User: The target is an OB-fold domain-containing protein from Novosphingobium.

Target sequence: MQAKRDQDFFWEGIDRGELLAQKCDACATLRHPPAARCAACGSDEWSAVPLSGEGRILAFIDSVHPSRRDENSRCVCLVDLPEGLRMVSSLIDPENAVNGAAVRFEIADYDGQMLPLIRTVEAGQ

Starting nanobody binder, numbered sequentially: EVQLVESGGGLVQAGGSLRLSCAASGSISDIYEVGWYRQAPGKQRVVVASIIFSGATIYSNSVKGRFTISRDNAKNTVYLQMNSLKPEDTAVYYCWLLDFDALEYWGQGTQVTVSS

Backbone model:
């Protein structure tokens, strides 16, 4: 029997242009990566909730993907989200990579796959 | 701690095939992406193929249609089936894993040599 995967909601959201996370129905804890049970309370009941799509780069690595720092460059970042979550994502504008930079998620086609990419944004006033 | 061990490299004539395997061991709970890179003599290490946690596959243009990446989650093993090999595919092939904390893990590499 084929069971629905814990991550399916996330990719279904990406296909609709939404960045989603699990919210525990028992204790309201948000989590990522997707998991069957809440680490805080053990509940297996959860709901998908939208995220703001904002974040900050905590760290980045020089990806060895086919891109060199050219039009195909890929820079992989660990992104800190204001909801208290972290996500791994590729930076669309790697020339602007710096720890602490503000970013916004941009759901886009990367090599034929819809992915939640990030782009740096100008810091506020 | 994660350990990656590649196998399946060797010498093959142009037009031939090889299958690489990468066995992952250690504390592997959350894998964001796993795949293969290669480094030819005097060249930079470049991506060949990878699988993201959705199951979607990514290939470099130079190998599309010839190479197939696959994964056996029960065995924590990633495979690279390499068909229609060309001399320009000669390189050390490295298994690579990226977790959800953006930590990278690398195998020691396996040599693939394609003679004309």
């Amino acid at each position: 029997m084929q069971a629905k995967r814990d991550q399916d909601f996330f990719w279904e959201g990406i296909d609709r242009g939404e960045l989603l996370a699990q919210k525990c129905d028992a204790c309201a804890t948000l989590r990522h990566p997707p998991a069957a049970r809440c680490a805080a309370c053990g509940s297996d009941e959860w709901s998908a909730v939208p995220l703001s799509g904002e974040g900050r780069i905590l760290a980045f690595i020089d990806s060895v993907h086919p891109s060199r720092r050219d039009e195909n460059s890929r820079c992989v970042c660990l992104v800190d989200l204001p909801e208290g979550l972290r996500m791994v994502s590729s930076l669309i504008d790697p020339e602007n990579a710096v720890n602490g930079a503000a970013v916004r998620f941009e759901i886009a086609d990367y090599d034929g796959q819809m992915l939640p990419l990030i782009r740096t944004v100008e810091a506020g006033q | 701690e994660v350990q990656l061990v590649e196998s399946g490299g060797g010498l093959v004539q142009a037009g031939g095939s090889l299958r690489l395997s990468c066995a992952a061991s250690g504390s592997i709970s959350d894998i964001y992406e796993v795949g293969w890179y290669r480094q030819a003599p005097g060249k930079q290490r470049v991506v060949v193929a990878s699988i993201i946690f959705s199951g979607a596959t990514i290939y470099s243009n130079s190998v599309k249609g010839r190479f197939t990446i696959s994964r056996d989650n029960a065995k924590n093993t990633v495979y690279l089936q390499m068909n229609s090999l060309k001399p320009e595919d000669t390189a050390v092939y490295y298994c690579w894993l990226l977790d959800f904390d953006a930590l990278e893990y690398w195998g020691q590499g396996t040599q693939v040599t394609v003679s004309s």

Expert: All structures and outcomes here are model predictions, untested by experiment.

User: The first trial puts tryptophan in place of the binder's Ser54 and arginine in place of Gly55, both in CDR2. Ser54 touches target Trp11 and makes backbone hydrogen bonds to Arg5 and Gln7; Gly55 has no stable partner. Does predicted affinity go up or down?

Expert: Up. Trp54 rests on target Gln7, while Arg55 lies against Trp11 and forms a salt bridge with Asp15. Binder Phe53 also gains target His32 and Pro34. Arginine plausibly suits this helix, offering a long stem to the ring and charge to the acid, though the mutations aren't tested separately. Both enter the parent sequence.

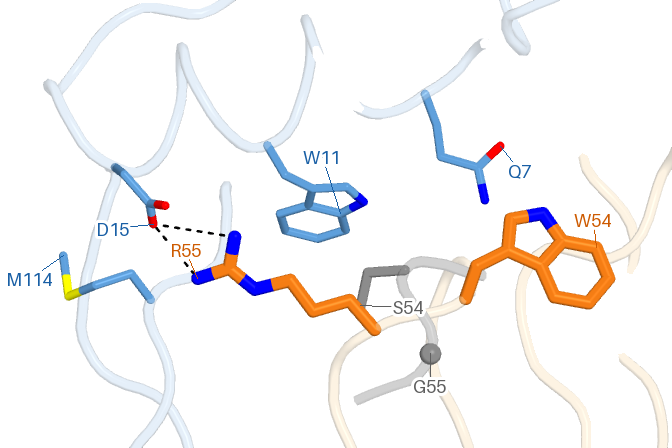
Tryptophan at 54 and arginine at 55 near target Gln7, Trp11 and Asp15, with old side chains gray, new ones orange and target residues blue. Each close-up shows one of several predicted models, with close polar atoms joined by dashes; some don't hold up in repeat predictions, and the text doesn't count them.

User: Tyr32 in CDR1 touches target Val88. With tryptophan in its place, does the binder lose predicted affinity?

Expert: No, it is preserved. The larger ring also reaches target Phe10, but contacts elsewhere with His32 and Ile61 lapse, perhaps cancelling the gain. Tyr32 stays.

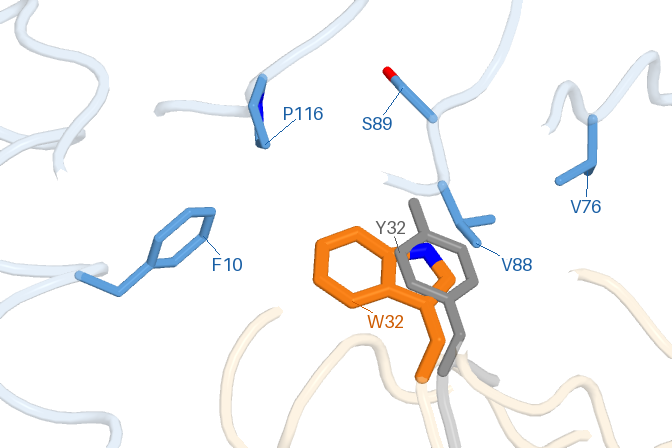
Tryptophan at 32 near target Phe10 and Val88.

User: Arg55 engages target Trp11 and Asp15, and Leu98 in CDR3 touches target Ile61 and Val76. Does lysine in place of each reduce predicted affinity?

Expert: Yes, sharply, and no reliable bound structure emerges. Burying a charge against hydrophobic residues at 98 is a likely cost, though losing arginine may contribute. Neither is kept.

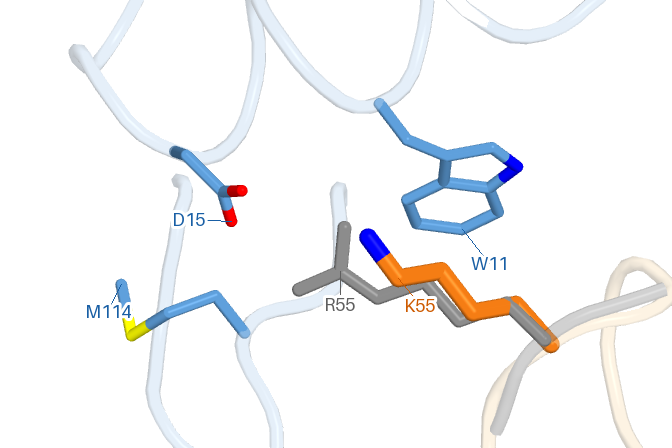
Lysine at 55 near target Trp11 and Asp15.

User: Trp54 contacts target Gln7, and Asp101 in CDR3 grazes target Leu78. How do histidine in place of Trp54 and isoleucine in place of Asp101 alter the modelled interaction?

Expert: They leave it essentially unaltered. His54 still meets Gln7, and Ile101 only brushes target Leu78 and Val88, so both positions look peripheral. The parent sequence stands.

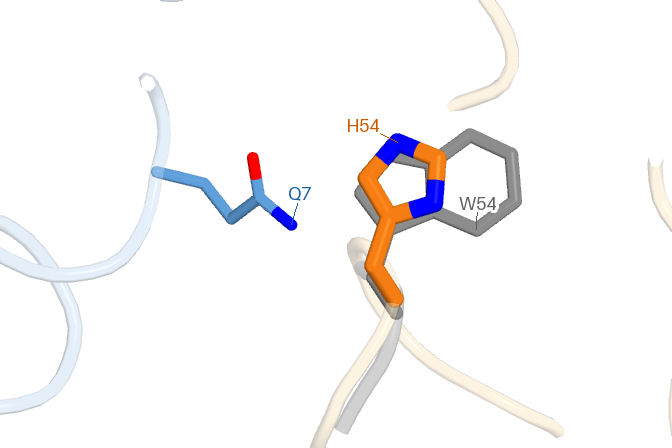
Histidine at 54 beside target Gln7.

User: Leu98 touches target Ile61 and Val76, and Glu104 also touches Ile61. True or false: tryptophan in place of Leu98 with methionine in place of Glu104 loosens predicted binding.

Expert: True, by a wide margin, with no dependable placement on the target. Tryptophan may be too bulky where leucine fits, but methionine's share is unknown. Both are dropped.

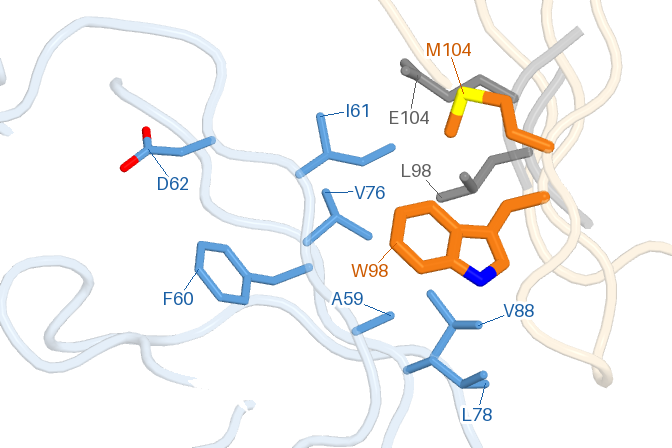
Tryptophan at 98 and methionine at 104 near target Ile61 and Val76.

User: Ala102 in CDR3 touches target Leu78. Does isoleucine in its place bring stronger predicted binding?

Expert: Yes, it does. Ile102 keeps Leu78 and adds target Ala59, Phe60 and Val88. Its branched hydrocarbon probably covers a hydrophobic patch on these strands that alanine leaves exposed. It joins the parent sequence.

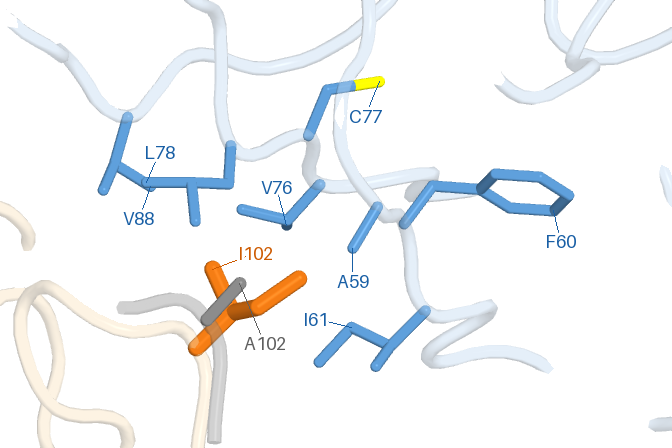
Isoleucine at 102 among target Ala59, Phe60, Leu78 and Val88.

User: Ala56 contacts target Gln113 and Leu115, while Asp101 skims Leu78. Do valine in place of Ala56 and asparagine in place of Asp101 push predicted affinity up or down?

Expert: Neither direction, it seems. Val56 adds target Trp11, but binder Phe53 loses its Gln7 contact and backbone hydrogen bond to Trp11, possibly an even trade. Asn101 remains marginal. Neither is adopted.

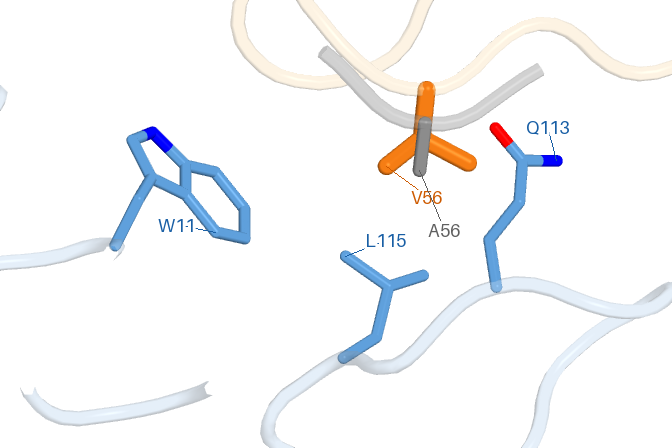
Valine at 56 near target Trp11, Gln113 and Leu115.

User: Phe53 touches target Gln7, Phe10, Trp11, His32 and Pro34, and Arg55 engages Trp11 and Asp15. With isoleucine in place of Phe53 and glycine in place of Arg55, is predicted affinity lost?

Expert: Yes, a great deal. Ile53 retains only Trp11, and Gly55 has no lasting contact. Losing the Asp15 salt bridge may matter, though the two effects can't be separated. Both are discarded.

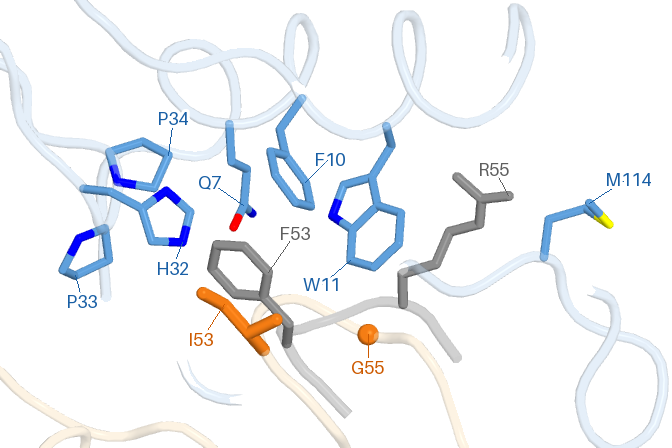
Isoleucine at 53 and glycine at 55 near target Phe10, Trp11 and Pro34.

User: Glu33 in CDR1 forms a salt bridge with target Arg74, and Ile102 covers the patch around target Leu78. Do aspartate in place of Glu33 and threonine in place of Ile102 reduce predicted affinity?

Expert: Yes, steeply, and the binder shifts. Asp33 keeps the bridge, but Thr102 loses target Ala59 and Phe60. A small polar residue probably suits that patch poorly, although the shorter acid could also pull the binder askew. Neither carries forward.

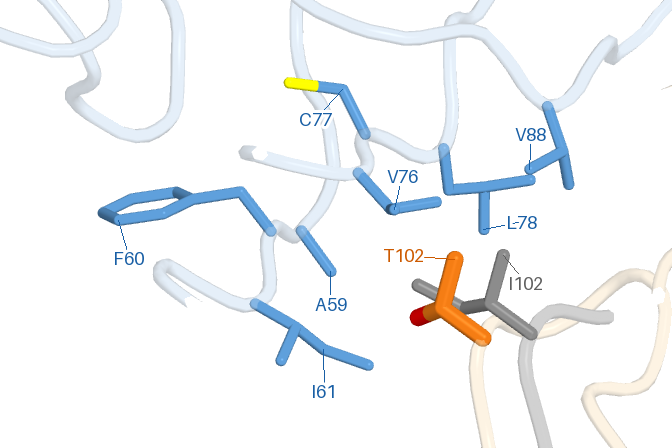
Threonine at 102 near target Ala59, Phe60, Leu78 and Val88.

User: Ser50 in CDR2 hardly reaches target Arg74. How does arginine in its place alter the modelled interaction?

Expert: Hardly at all. Arg50 lies against Arg74, where added contact may offset repulsion between like charges. Ser50 stays.

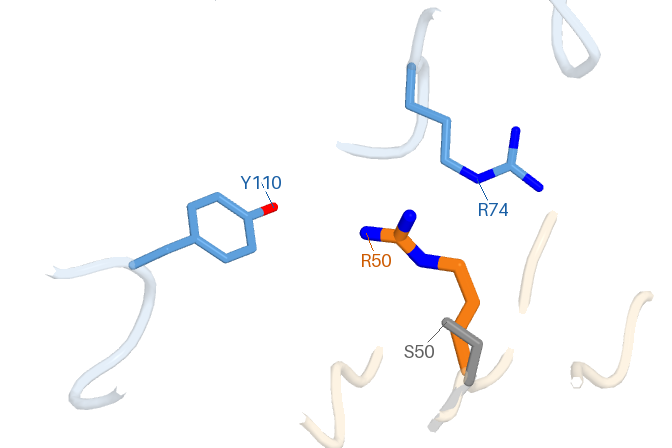
Arginine at 50 near target Arg74 and Tyr110.

User: Now take proline in place of that Ser50 and arginine in place of Tyr59, whose backbone hydrogen-bonds to target Asp111. True or false: predicted binding is less tight.

Expert: True, much less. The binder shifts, Pro50 has no stable contact, and Arg59 merely grazes target Gln113. Backbone hydrogen bonds from binder residues 57 and 59 to target Gln113 and Asp111 vanish. Proline may distort the supporting strand, but it isn't tested alone. The parent sequence stands.

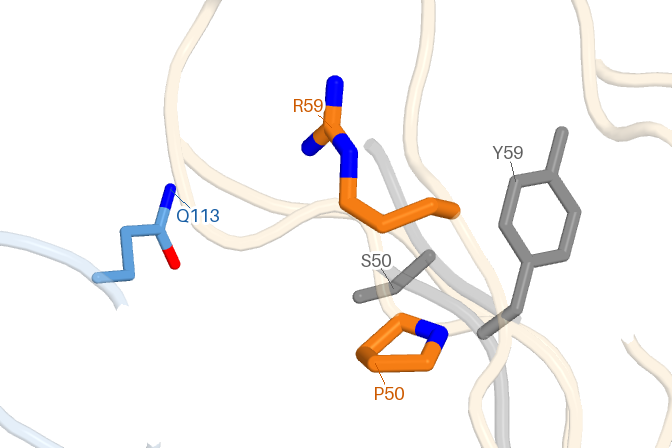
Arginine at 59 and proline at 50, with target Gln113 and the old binder overlaid on the new pose.

User: Does asparagine in place of Glu33, the partner of target Arg74, strengthen predicted binding?

Expert: No, it weakens. Neutral Asn33 loses the salt bridge and finds no other partner. As the only mutation, it suggests that the charge pair matters. Glu33 stays.

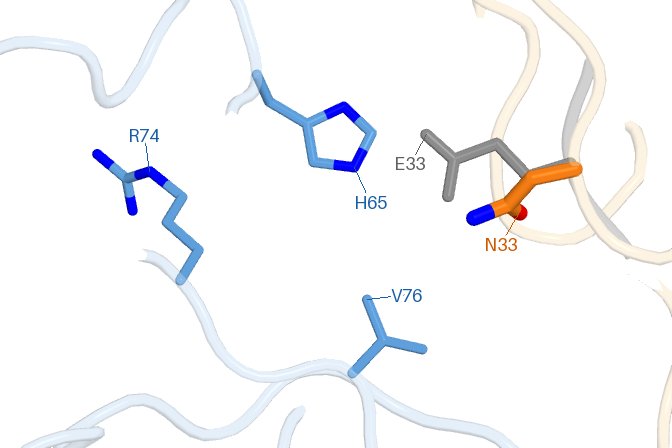
Asparagine at 33 near target His65, Arg74 and Val76.

User: Ser29 in CDR1 has no consistent target contact. Does threonine in its place move predicted affinity up or down?

Expert: Neither. Thr29 also stays clear of the target, which probably explains it. Serine is retained.

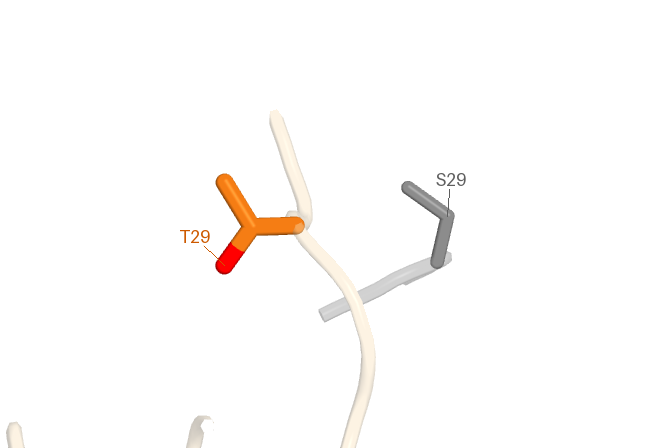
Threonine at 29, with the old binder overlaid on the new pose and no target residue close enough to draw.

User: Arg55 engages target Trp11 and Asp15, and Ile102 covers Ala59, Phe60, Leu78 and Val88. With valine in place of Arg55 and leucine in place of Ile102, is predicted affinity lost?

Expert: Yes. Leu102 keeps those contacts and adds target Val76 and Cys77, while Val55 keeps Trp11 but cannot pair with Asp15. The missing salt bridge seems the likelier cause, without being isolated. Neither is kept.

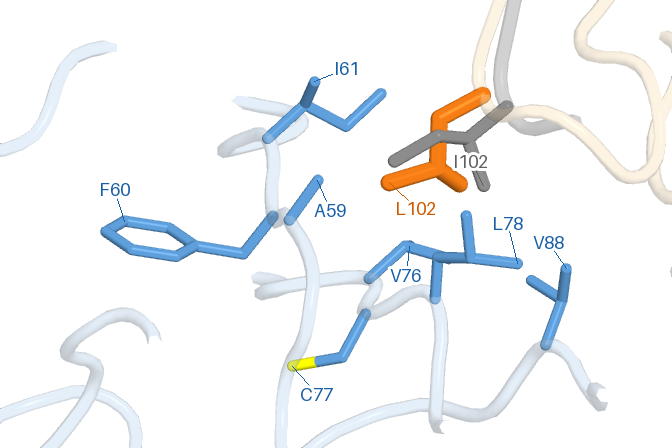
Leucine at 102 among target Ala59, Val76, Leu78 and Val88.

User: Trp96, at the base of CDR3, only brushes target Ile61 and Arg74. Does proline in its place reduce predicted affinity?

Expert: Yes, it seems to. Pro96 makes no lasting contact, but so small a loss explains little. Proline, lacking a backbone hydrogen-bond donor, may unsettle the loop's support. Trp96 stays.

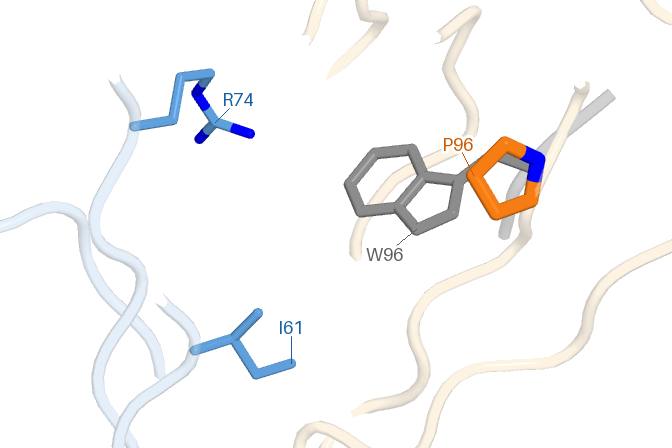
Proline at 96 near target Ile61 and Arg74.

User: Trp54 touches target Gln7, and Ala56 touches Gln113 and Leu115. How do glycine in place of Trp54 and valine in place of Ala56 alter the modelled interaction?

Expert: It is about unchanged. Gly54 gives up Gln7, and Val56 again adds target Trp11. The ring at 54 looks dispensable, hinting that Arg55 matters more in the first trial. The parent sequence stands.

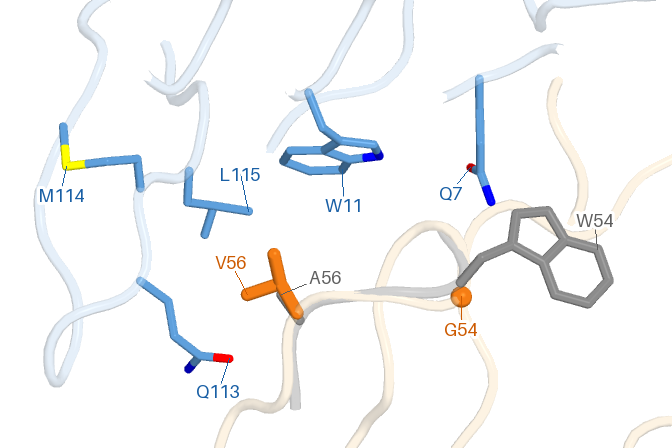
Glycine at 54 and valine at 56 near target Gln7, Trp11 and Leu115.

User: Phe53 touches target Gln7, Phe10, Trp11, His32 and Pro34. True or false: aspartate in its place loosens predicted binding.

Expert: False; it is roughly equal. Asp53 keeps only Trp11, touching it and hydrogen-bonding to it. The contacts don't explain this tolerance, which cautions against blaming the earlier drop with Ile53 and Gly55 on the missing ring. Phe53 stays.

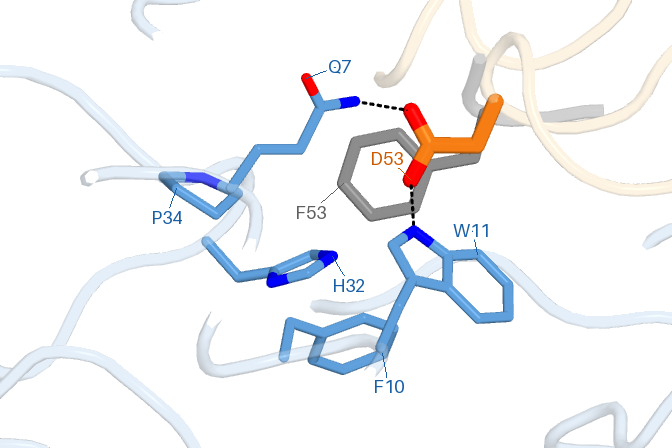
Aspartate at 53 near target Phe10, Trp11 and Pro34.

User: Which design is best overall, and what does this target want?

Expert: The best carries Trp54, Arg55 and Ile102. Its predicted binding is far better than the starting binder's, with moderate confidence in the interface.

Final sequence: EVQLVESGGGLVQAGGSLRLSCAASGSISDIYEVGWYRQAPGKQRVVVASIIFWRATIYSNSVKGRFTISRDNAKNTVYLQMNSLKPEDTAVYYCWLLDFDILEYWGQGTQVTVSS

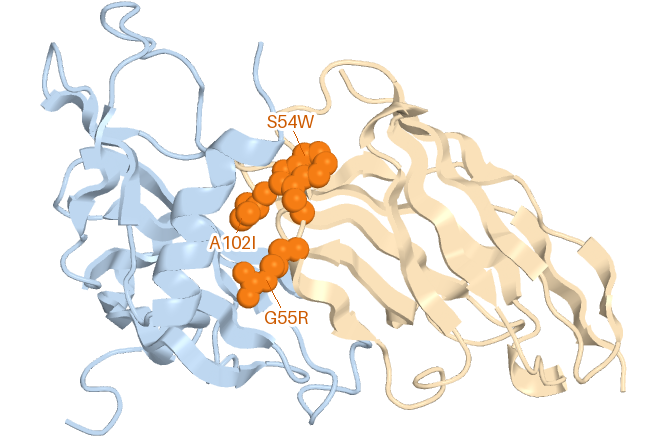
The final complex, with the target pale blue, the binder pale orange and side chains that differ from the start as orange spheres.

The predictions favor a branched hydrophobic residue at binder position 102, covering target Ala59, Phe60, Leu78 and Val88, and an acid at 33 facing target Arg74. They also favor arginine at 55 for target Trp11 and Asp15, and leucine at 98 for target Ile61 and Val76, though those two positions change only alongside others. Binder positions 29, 32, 54, 56 and 101 tolerate the substitutions tried, while 53 accepts aspartate and 50 accepts arginine.

They disfavor losing the charge at 33 or placing proline at 96 and, less certainly, charge or bulk at 98, a small polar residue at 102, and disturbing the CDR2 backbone that meets target Asp111 and Gln113. Extra contacts alone do not reliably improve predicted binding.